The target was an aryl-sulfate sulfotransferase from an Alphaproteobacteria bacterium, possibly a single domain of it, with this sequence: MPGPIKRSVTLSGHRTSISLEADFWAALQDIAAKQQQSVSTLITEIDRQRSLGDDQTPGLSSAIRLFVLHYYRNRVEDHSQDPDRQFMRNDQGN

The binder was a 124-residue nanobody (VHH) that began as: QVQLQESGGGLVQAGGSLKLSCTASGLNVFLYPMGWFRQIARKKREFVASIRAGGGRTNYLDSVKGRFIISRDDAKNTLYLQMNSLKPEDTAVYYCAAAPFFQLYDRAEYYKYWGQGTQVTVSS

Co-folded model of the target and the binder:
């Protein structure tokens, strides 16, 4: 499996270097396409949300990986074939 | 600039239904955890419903579970609250709100963007 790929992305008029594994770049492209927006726009949105957090501000690459992880975890949980498993996880909203 | 605008409030008789809308500009409602809160007079805002970023997992105040349905339409960048079997105690100003992704929030202090509110009045 190849290591992280570094790419420059323009965010709010400034170039930012982002290092992500190929699967995460592909996931961003897929999510952006599904939302009918560019990868750059999606990353800008993730960066904005990152700065709003209460307890910590992860680096941008880390925030992107967490966004991708939660995006697909939520989709898997939403399509679960076992409703009883969903009830066991009903209090995830901490 | 982020703006959230509620609509669809009004006067309805007990047992009736209303559907609230919250149209967003400057943010994508699919990418934010979104919620509905309500406020009676000068009391604290009460959590009503929330929906996760990037998915459909929802959470509800116990007293509205089974009667209210939160949903969103990505194409219209709009959050909804379908309110069925309305009771006089559901009378309140209803607010939509957005929070940082990764979390479901049932507490108002975690929400960073808020609408102006829409009045829902349920008569006996």
């Amino acid at each position: 499996m190849p290591g992280p790929i570094k790419r420059s992305v323009t965010l709010s008029g400034h170039r930012t270097s982002i290092s992500l594994e190929a699967d995460f770049w592909a996931a961003l492209q897929d999510i952006a396409a599904k939302q009918q927006q560019s990868v750059s726009t999606l990353i800008t949105e993730i960066d904005r949300q990152r700065s709003l957090g209460d307890d910590q501000t992860p680096g941008l690459s880390s925030a992107i990986r967490l966004f991708v992880l939660h995006y697909y975890r939520n989709r898997v949980e939403d399509h679960s074939q076992d409703p009883d498993r969903q009830f066991m996880r009903n209090d995830q909203g901490n | 600039q982020v703006q959230l605008q509620e609509s669809g409030g009004g006067l309805v008789q007990a047992g009736g239904s209303l559907k609230l809308s919250c149209t967003a500009s400057g943010l994508n409602v699919f990418l934010y955890p979104m919620g509905w809160f309500r406020q009676i007079a000068r009391k604290k805002r009460e959590f009503v419903a929330s929906i996760r970023a990037g998915g459909g997992r929802t959470n509800y105040l116990d007293s509205v579970k089974g009667r209210f349905i939160i949903s969103r339409d990505d194409a219209k960048n709009t959050l909804y609250l379908q309110m069925n079997s309305l009771k006089p105690e559901d009378t309140a100003v209803y607010y939509c709100a957005a929070a940082p992704f990764f979390q479901l929030y049932d507490r108002a202090e975690y929400y960073k963007y808020w609408g102006q509110g829409t009045q829902v009045t349920v008569s006996s």

The site was mostly helical and lay between target residues Gln35 and Asp78, where hydrophobic side chains (Leu52, Leu66, Phe67) mingled with polar and charged ones (Glu45, Arg48, Gln49, Asn74). Both chains were numbered sequentially, without an antibody scheme. All structures and outcomes came from computation, and none was measured. Each step tested a mutation against the parent sequence, meaning the best design up to that point.

## Step 1: Pro100Tyr

Pro100Tyr put a large aromatic residue into CDR3. The starting nanobody had no reliably modelled position on the target, so Pro100 had no assignable contacts. The mutation was computed to be unfavorable and was dropped. The variant's placement was also uncertain, leaving the cause unknown.

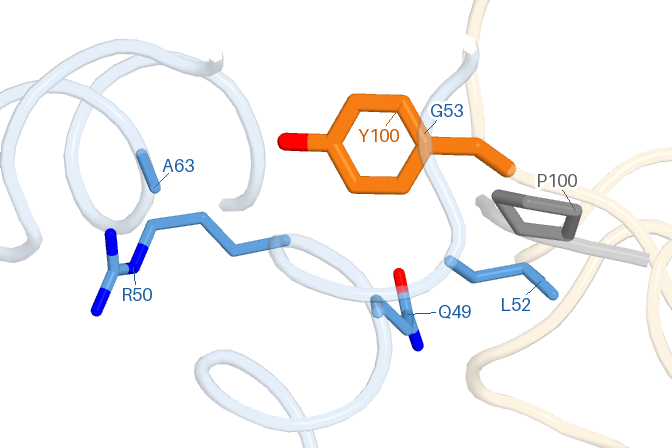
Pro100Tyr near target Gln49, Arg50 and Leu52, with the old side chain gray, the new one orange and target residues blue. Only one of the repeated predictions is pictured each time, with dashes for its possible hydrogen bonds; the text counts only contacts that most of the models share.

## Step 2: Tyr110Glu

Tyr110, a CDR3 residue with no established partner, was replaced by an acidic side chain. The computed effect was neutral, and the parent sequence stood. Glu110 likewise had no dependable contacts.

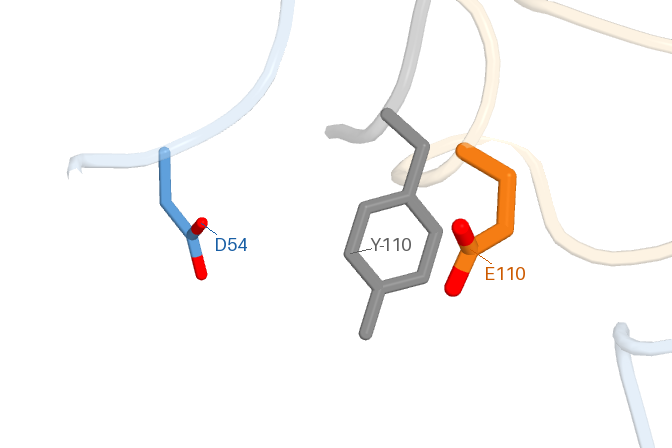
Tyr110Glu with target Asp54.

## Step 3: Leu31Val

In CDR1, Leu31Val shortened a hydrophobic side chain whose contacts were undefined. This was computed to be unfavorable, so leucine stayed. No settled interface emerged to explain the result.

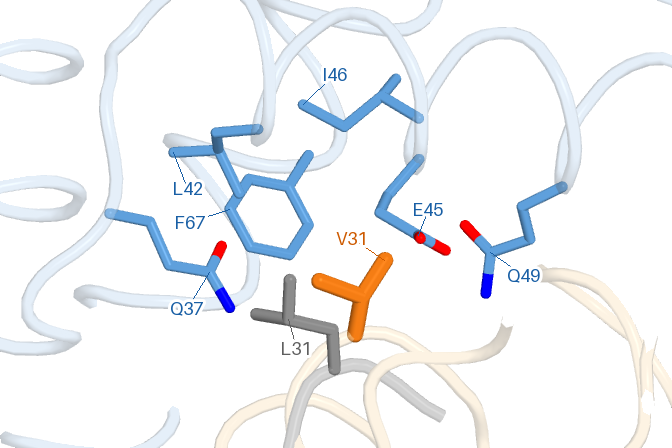
Leu31Val near target Leu42, Gln49 and Phe67.

## Step 4: Tyr113Phe

Tyr113Phe removed the hydroxyl from a CDR3 ring with no known contacts. The prediction was essentially unchanged, and tyrosine was retained. Phe113 lay against target Leu52, a natural hydrophobic pairing, but this brought no clear advantage.

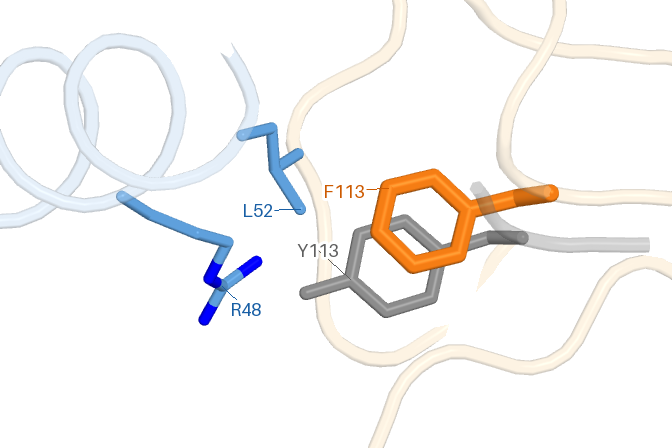
Tyr113Phe with target Arg48 and Leu52.

## Step 5: Phe101Lys

Phe101 in CDR3, whose position on the target was unresolved, became a flexible, positively charged lysine. The exchange was computed to be unfavorable and was discarded. Lys101 could not be placed either, so any cost of losing the ring or adding charge was conjectural.

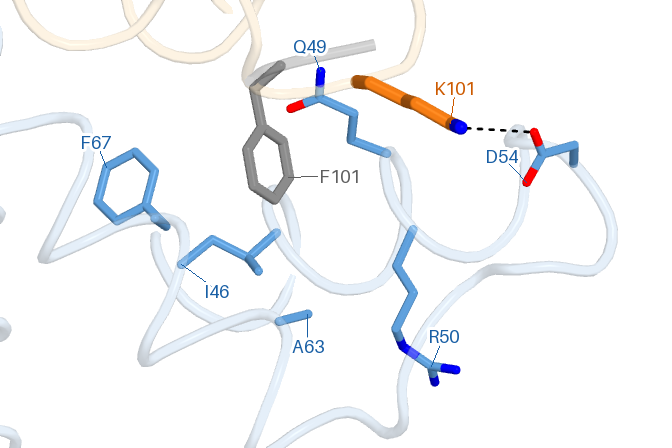
Phe101Lys near target Gln49, Arg50 and Phe67.

## Step 6: Arg57Lys

Arg57Lys exchanged one basic residue for another at a CDR2 position without defined partners. It made little computed difference and was not adopted. The docking remained uncertain.

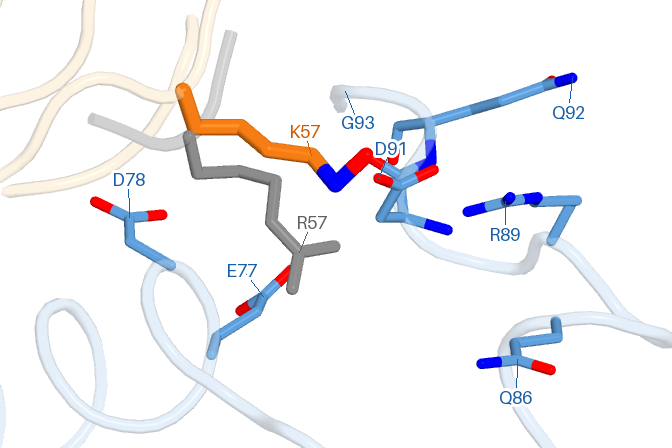
Arg57Lys near target Glu77 and Asp78.

## Step 7: Leu27Lys

Leu27Lys introduced a charge in place of a CDR1 leucine that had no assignable contacts. The computed outcome was unfavorable, and Leu27 was kept. With no trustworthy complex, the reason was unclear.

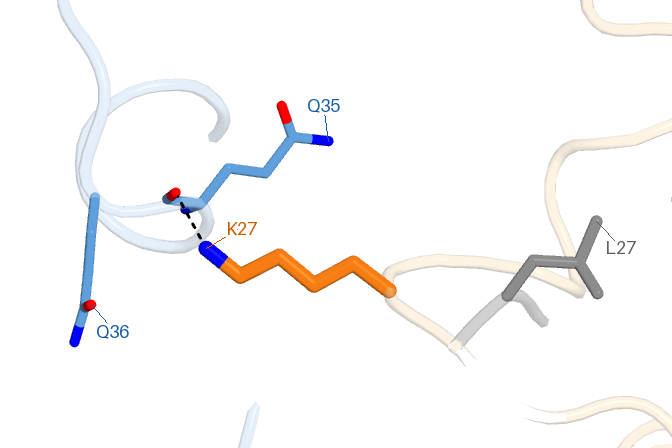
Leu27Lys with target Gln35 and Gln36, the old binder superimposed on the new pose.

## Step 8: Tyr32Gln

Tyr32, also in CDR1 and without established contacts, gave way to a smaller polar residue. Glutamine was computed to be unfavorable and was rejected. It could still form hydrogen bonds but lacked the ring's reach and surface, a possible cause that the uncertain model could not confirm.

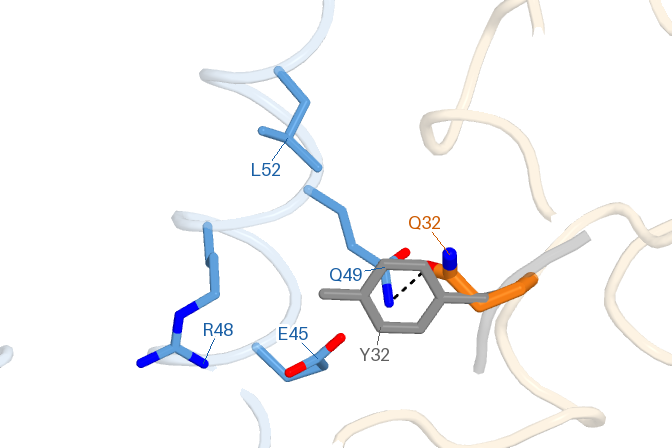
Tyr32Gln near target Glu45, Arg48 and Gln49.

## Step 9: Leu31Pro

Leu31Pro constrained the CDR1 backbone at a position whose partners were still unknown. The mutation was computed to be neutral, and the parent sequence was unchanged. No reliable contacts showed why proline was tolerated when valine was not.

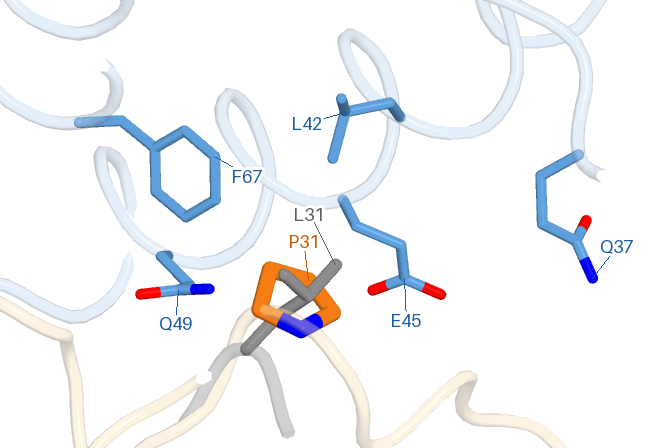
Leu31Pro near target Leu42, Gln49 and Phe67.

## Step 10: Phe101Ser

Phe101Ser replaced the still unplaced CDR3 ring with a small polar group. Serine was computed to be unfavorable and was set aside. The complex stayed ill-defined, but the similar result with lysine suggested that phenylalanine itself was valuable.

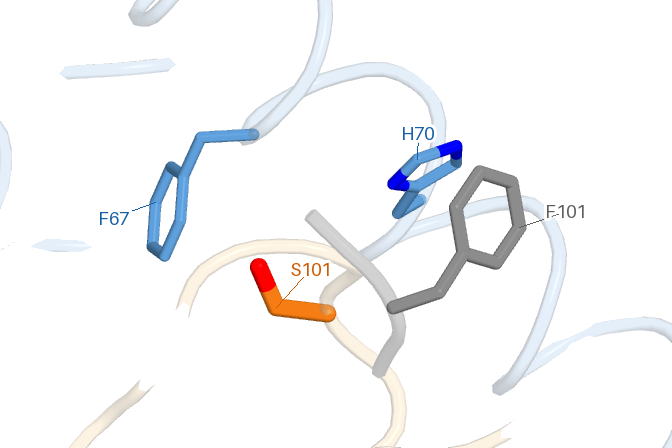
Phe101Ser with target Phe67 and His70, the old binder superimposed on the new pose.

## Step 11: Arg57His

Arg57His substituted a compact imidazole for the long CDR2 side chain, which had no defined contacts. This was computed to be strongly favorable, and the variant became the parent sequence.

The nanobody now had a definite modelled position. His57 hydrogen-bonded to target Asp78 through the backbone, and both packed against and hydrogen-bonded to target Gln81. Since lysine had changed little, a shorter, largely uncharged ring may have seated CDR2 better than either long cation.

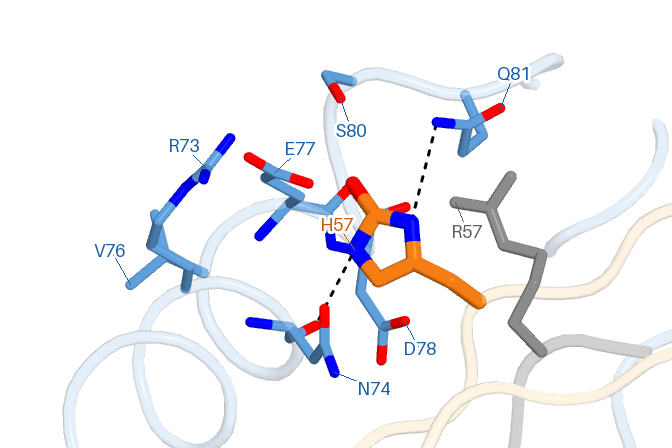
Arg57His near target Glu77, Asp78 and Gln81.

## Step 12: Gly54Phe

Gly54 in CDR2 had made a backbone hydrogen bond to target Arg75, and Gly54Phe gave it an aromatic side chain. The computed effect was highly favorable, and the mutation was carried forward alongside His57.

Phe54 preserved that bond and packed against target Phe67, His70, Tyr71 and Asn74. The nanobody shifted, and its Leu31 lost contact with Phe67. Covering an aromatic patch that glycine could not reach probably outweighed this loss.

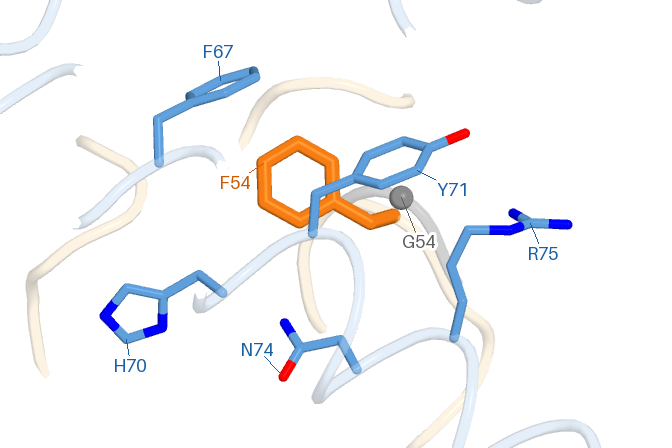
Gly54Phe with target Phe67, His70, Tyr71, Asn74 and Arg75.

## Step 13: Gly55Ser

The neighboring Gly55, which only grazed target Asp78, was changed to serine. Gly55Ser was computed to be strongly unfavorable, so glycine remained.

Ser55 rested against target Asn74, but backbone hydrogen bonds disappeared from binder Phe54 to Arg75 and from binder Gly56 and His57 to Asp78. The loop probably needed glycine's small size or conformational freedom to align with the target helix.

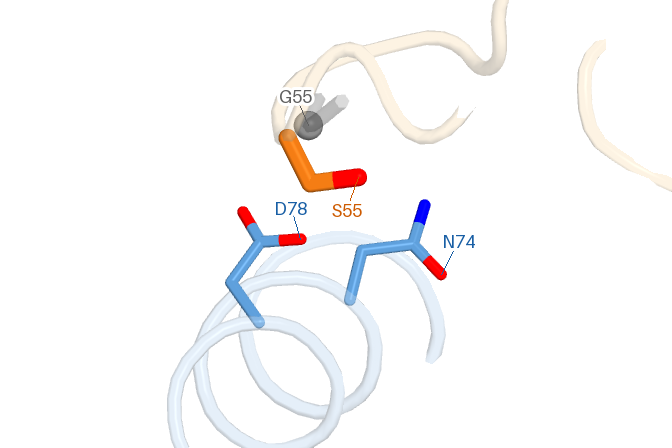
Gly55Ser with target Asn74 and Asp78.

## Step 14: Phe101Pro

By now Phe101 packed against target Gln49, Leu66, Phe67 and His70, with a backbone hydrogen bond to Gln49. Its replacement by proline was computed to be very unfavorable and was not kept.

Pro101 retained only the Gln49 packing, and the nanobody moved. Binder Tyr32 lost its Glu45 packing and Arg48 hydrogen bond, and Pro100 left Gln49. New contacts of binder Leu31 with Phe67 and Phe102 with His70 did not compensate. Together with lysine and serine, this pointed to a need for a large hydrophobic ring.

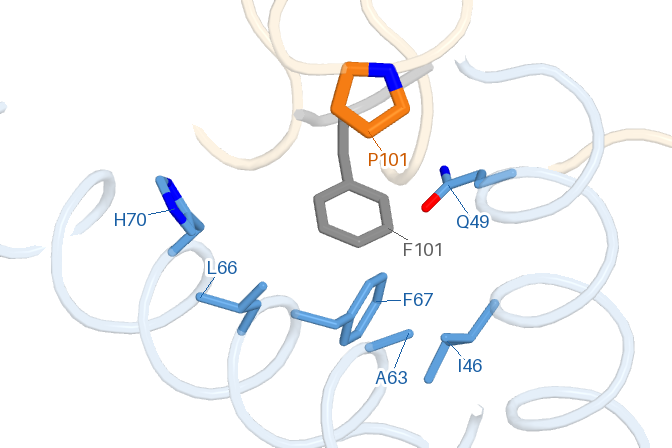
Phe101Pro near target Gln49, Leu66, Phe67 and His70.

## Step 15: Tyr32Met

Tyr32Met altered a residue that hydrogen-bonded to target Glu45 and Arg48 and packed against Glu45 and Gln49. Methionine was computed to be unfavorable, leaving the parent sequence as it was.

Met32 touched only Gln49. Target Arg48 lost its backbone hydrogen bond with binder Gly26, instead packing against and hydrogen-bonding to binder Tyr113. Because glutamine had also fared poorly, the position likely needed a ring and a polar tip together.

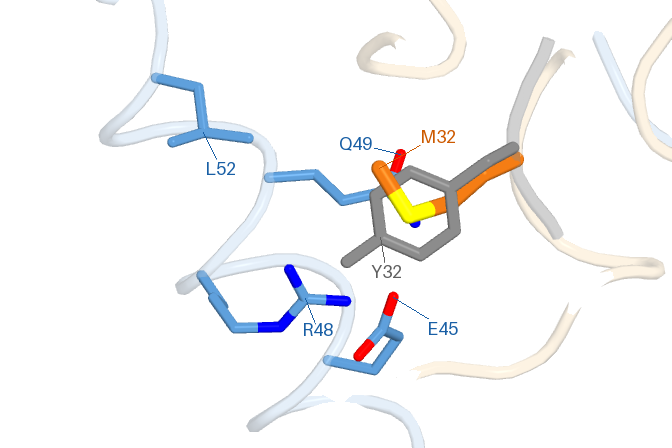
Tyr32Met with target Glu45, Arg48 and Gln49.

## Step 16: Pro33Ala

Pro33Ala changed a CDR1 residue that had no persistent contact with the target. It was computed to be favorable and joined the parent sequence.

Ala33 made no lasting contact either, while binder His57 lost its backbone bond to Asp78 and Pro100 its packing on Gln49. The contacts therefore did not explain the gain, which may have come from relaxing the backbone beside Tyr32.

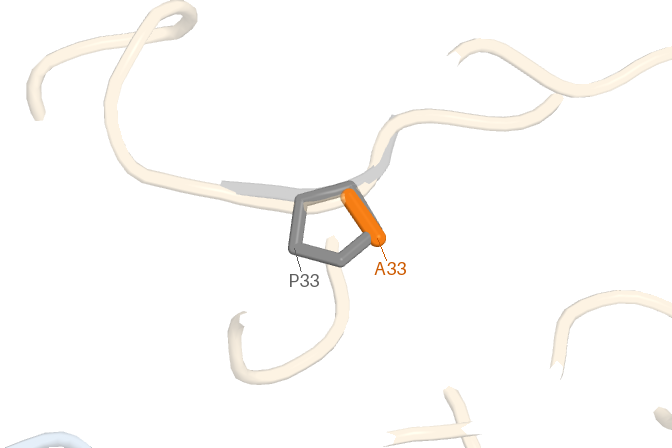
Pro33Ala, with no target residue close enough to be drawn.

## Step 17: Leu27Met

Leu27, which just brushed target Arg48, was exchanged for methionine. The computed result was about the same, and leucine was retained. Met27 made equally marginal contact. Given the earlier result with lysine, this peripheral position may simply have preferred an uncharged, hydrophobic residue.

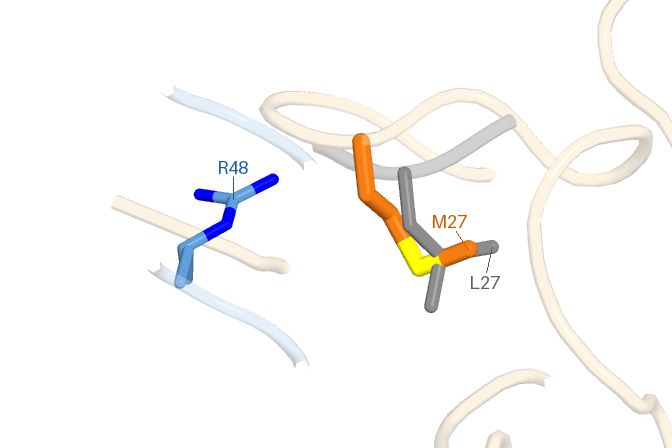
Leu27Met with target Arg48.

## The resulting design

The best design combined Pro33Ala, Gly54Phe and Arg57His. It was computed to be far more favorable than the start and had a confidently predicted interface. Its sequence was: QVQLQESGGGLVQAGGSLKLSCTASGLNVFLYAMGWFRQIARKKREFVASIRAFGGHTNYLDSVKGRFIISRDDAKNTLYLQMNSLKPEDTAVYYCAAAPFFQLYDRAEYYKYWGQGTQVTVSS

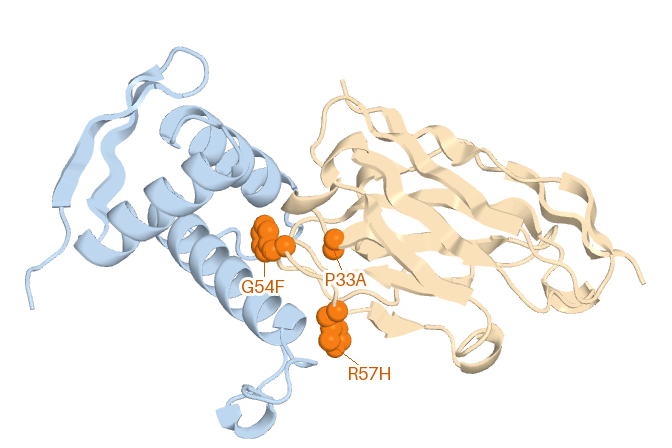
The final complex, with the target pale blue, the binder pale orange and the side chains that differ from the start as orange spheres.

## What the target preferred

The predictions favored aromatic rings at binder positions 54 and 101, both meeting target Phe67 and His70, with Phe54 extending to Tyr71 and Phe101 to Leu66 and Gln49. At the polar edge they favored Tyr32, which paired ring packing with hydrogen bonds to target Glu45 and Arg48.

In CDR2, they favored Gly55 within a loop whose Ala53, Phe54 and Gly56 made backbone hydrogen bonds to target Asn74, Arg75 and Asp78, respectively. Histidine was preferred at binder position 57 and alanine at 33, although neither was among the final model's steady contacts.

Around this core, binder Phe30 lay against target Gln35 and Tyr71, and Phe102 against Gln49 and Gly53, while Pro100, Lys112 and Tyr113 covered Leu52. Binder Arg52 and Lys112 formed salt bridges with target Glu77 and Asp54, though neither was tested by mutation.

The predictions argued most strongly against serine at binder position 55 and proline at 101. They also disfavored the other non-aromatic replacements tried at 32 and 101 and, on the weaker evidence of poorly defined complexes, Leu27Lys, Leu31Val and Pro100Tyr.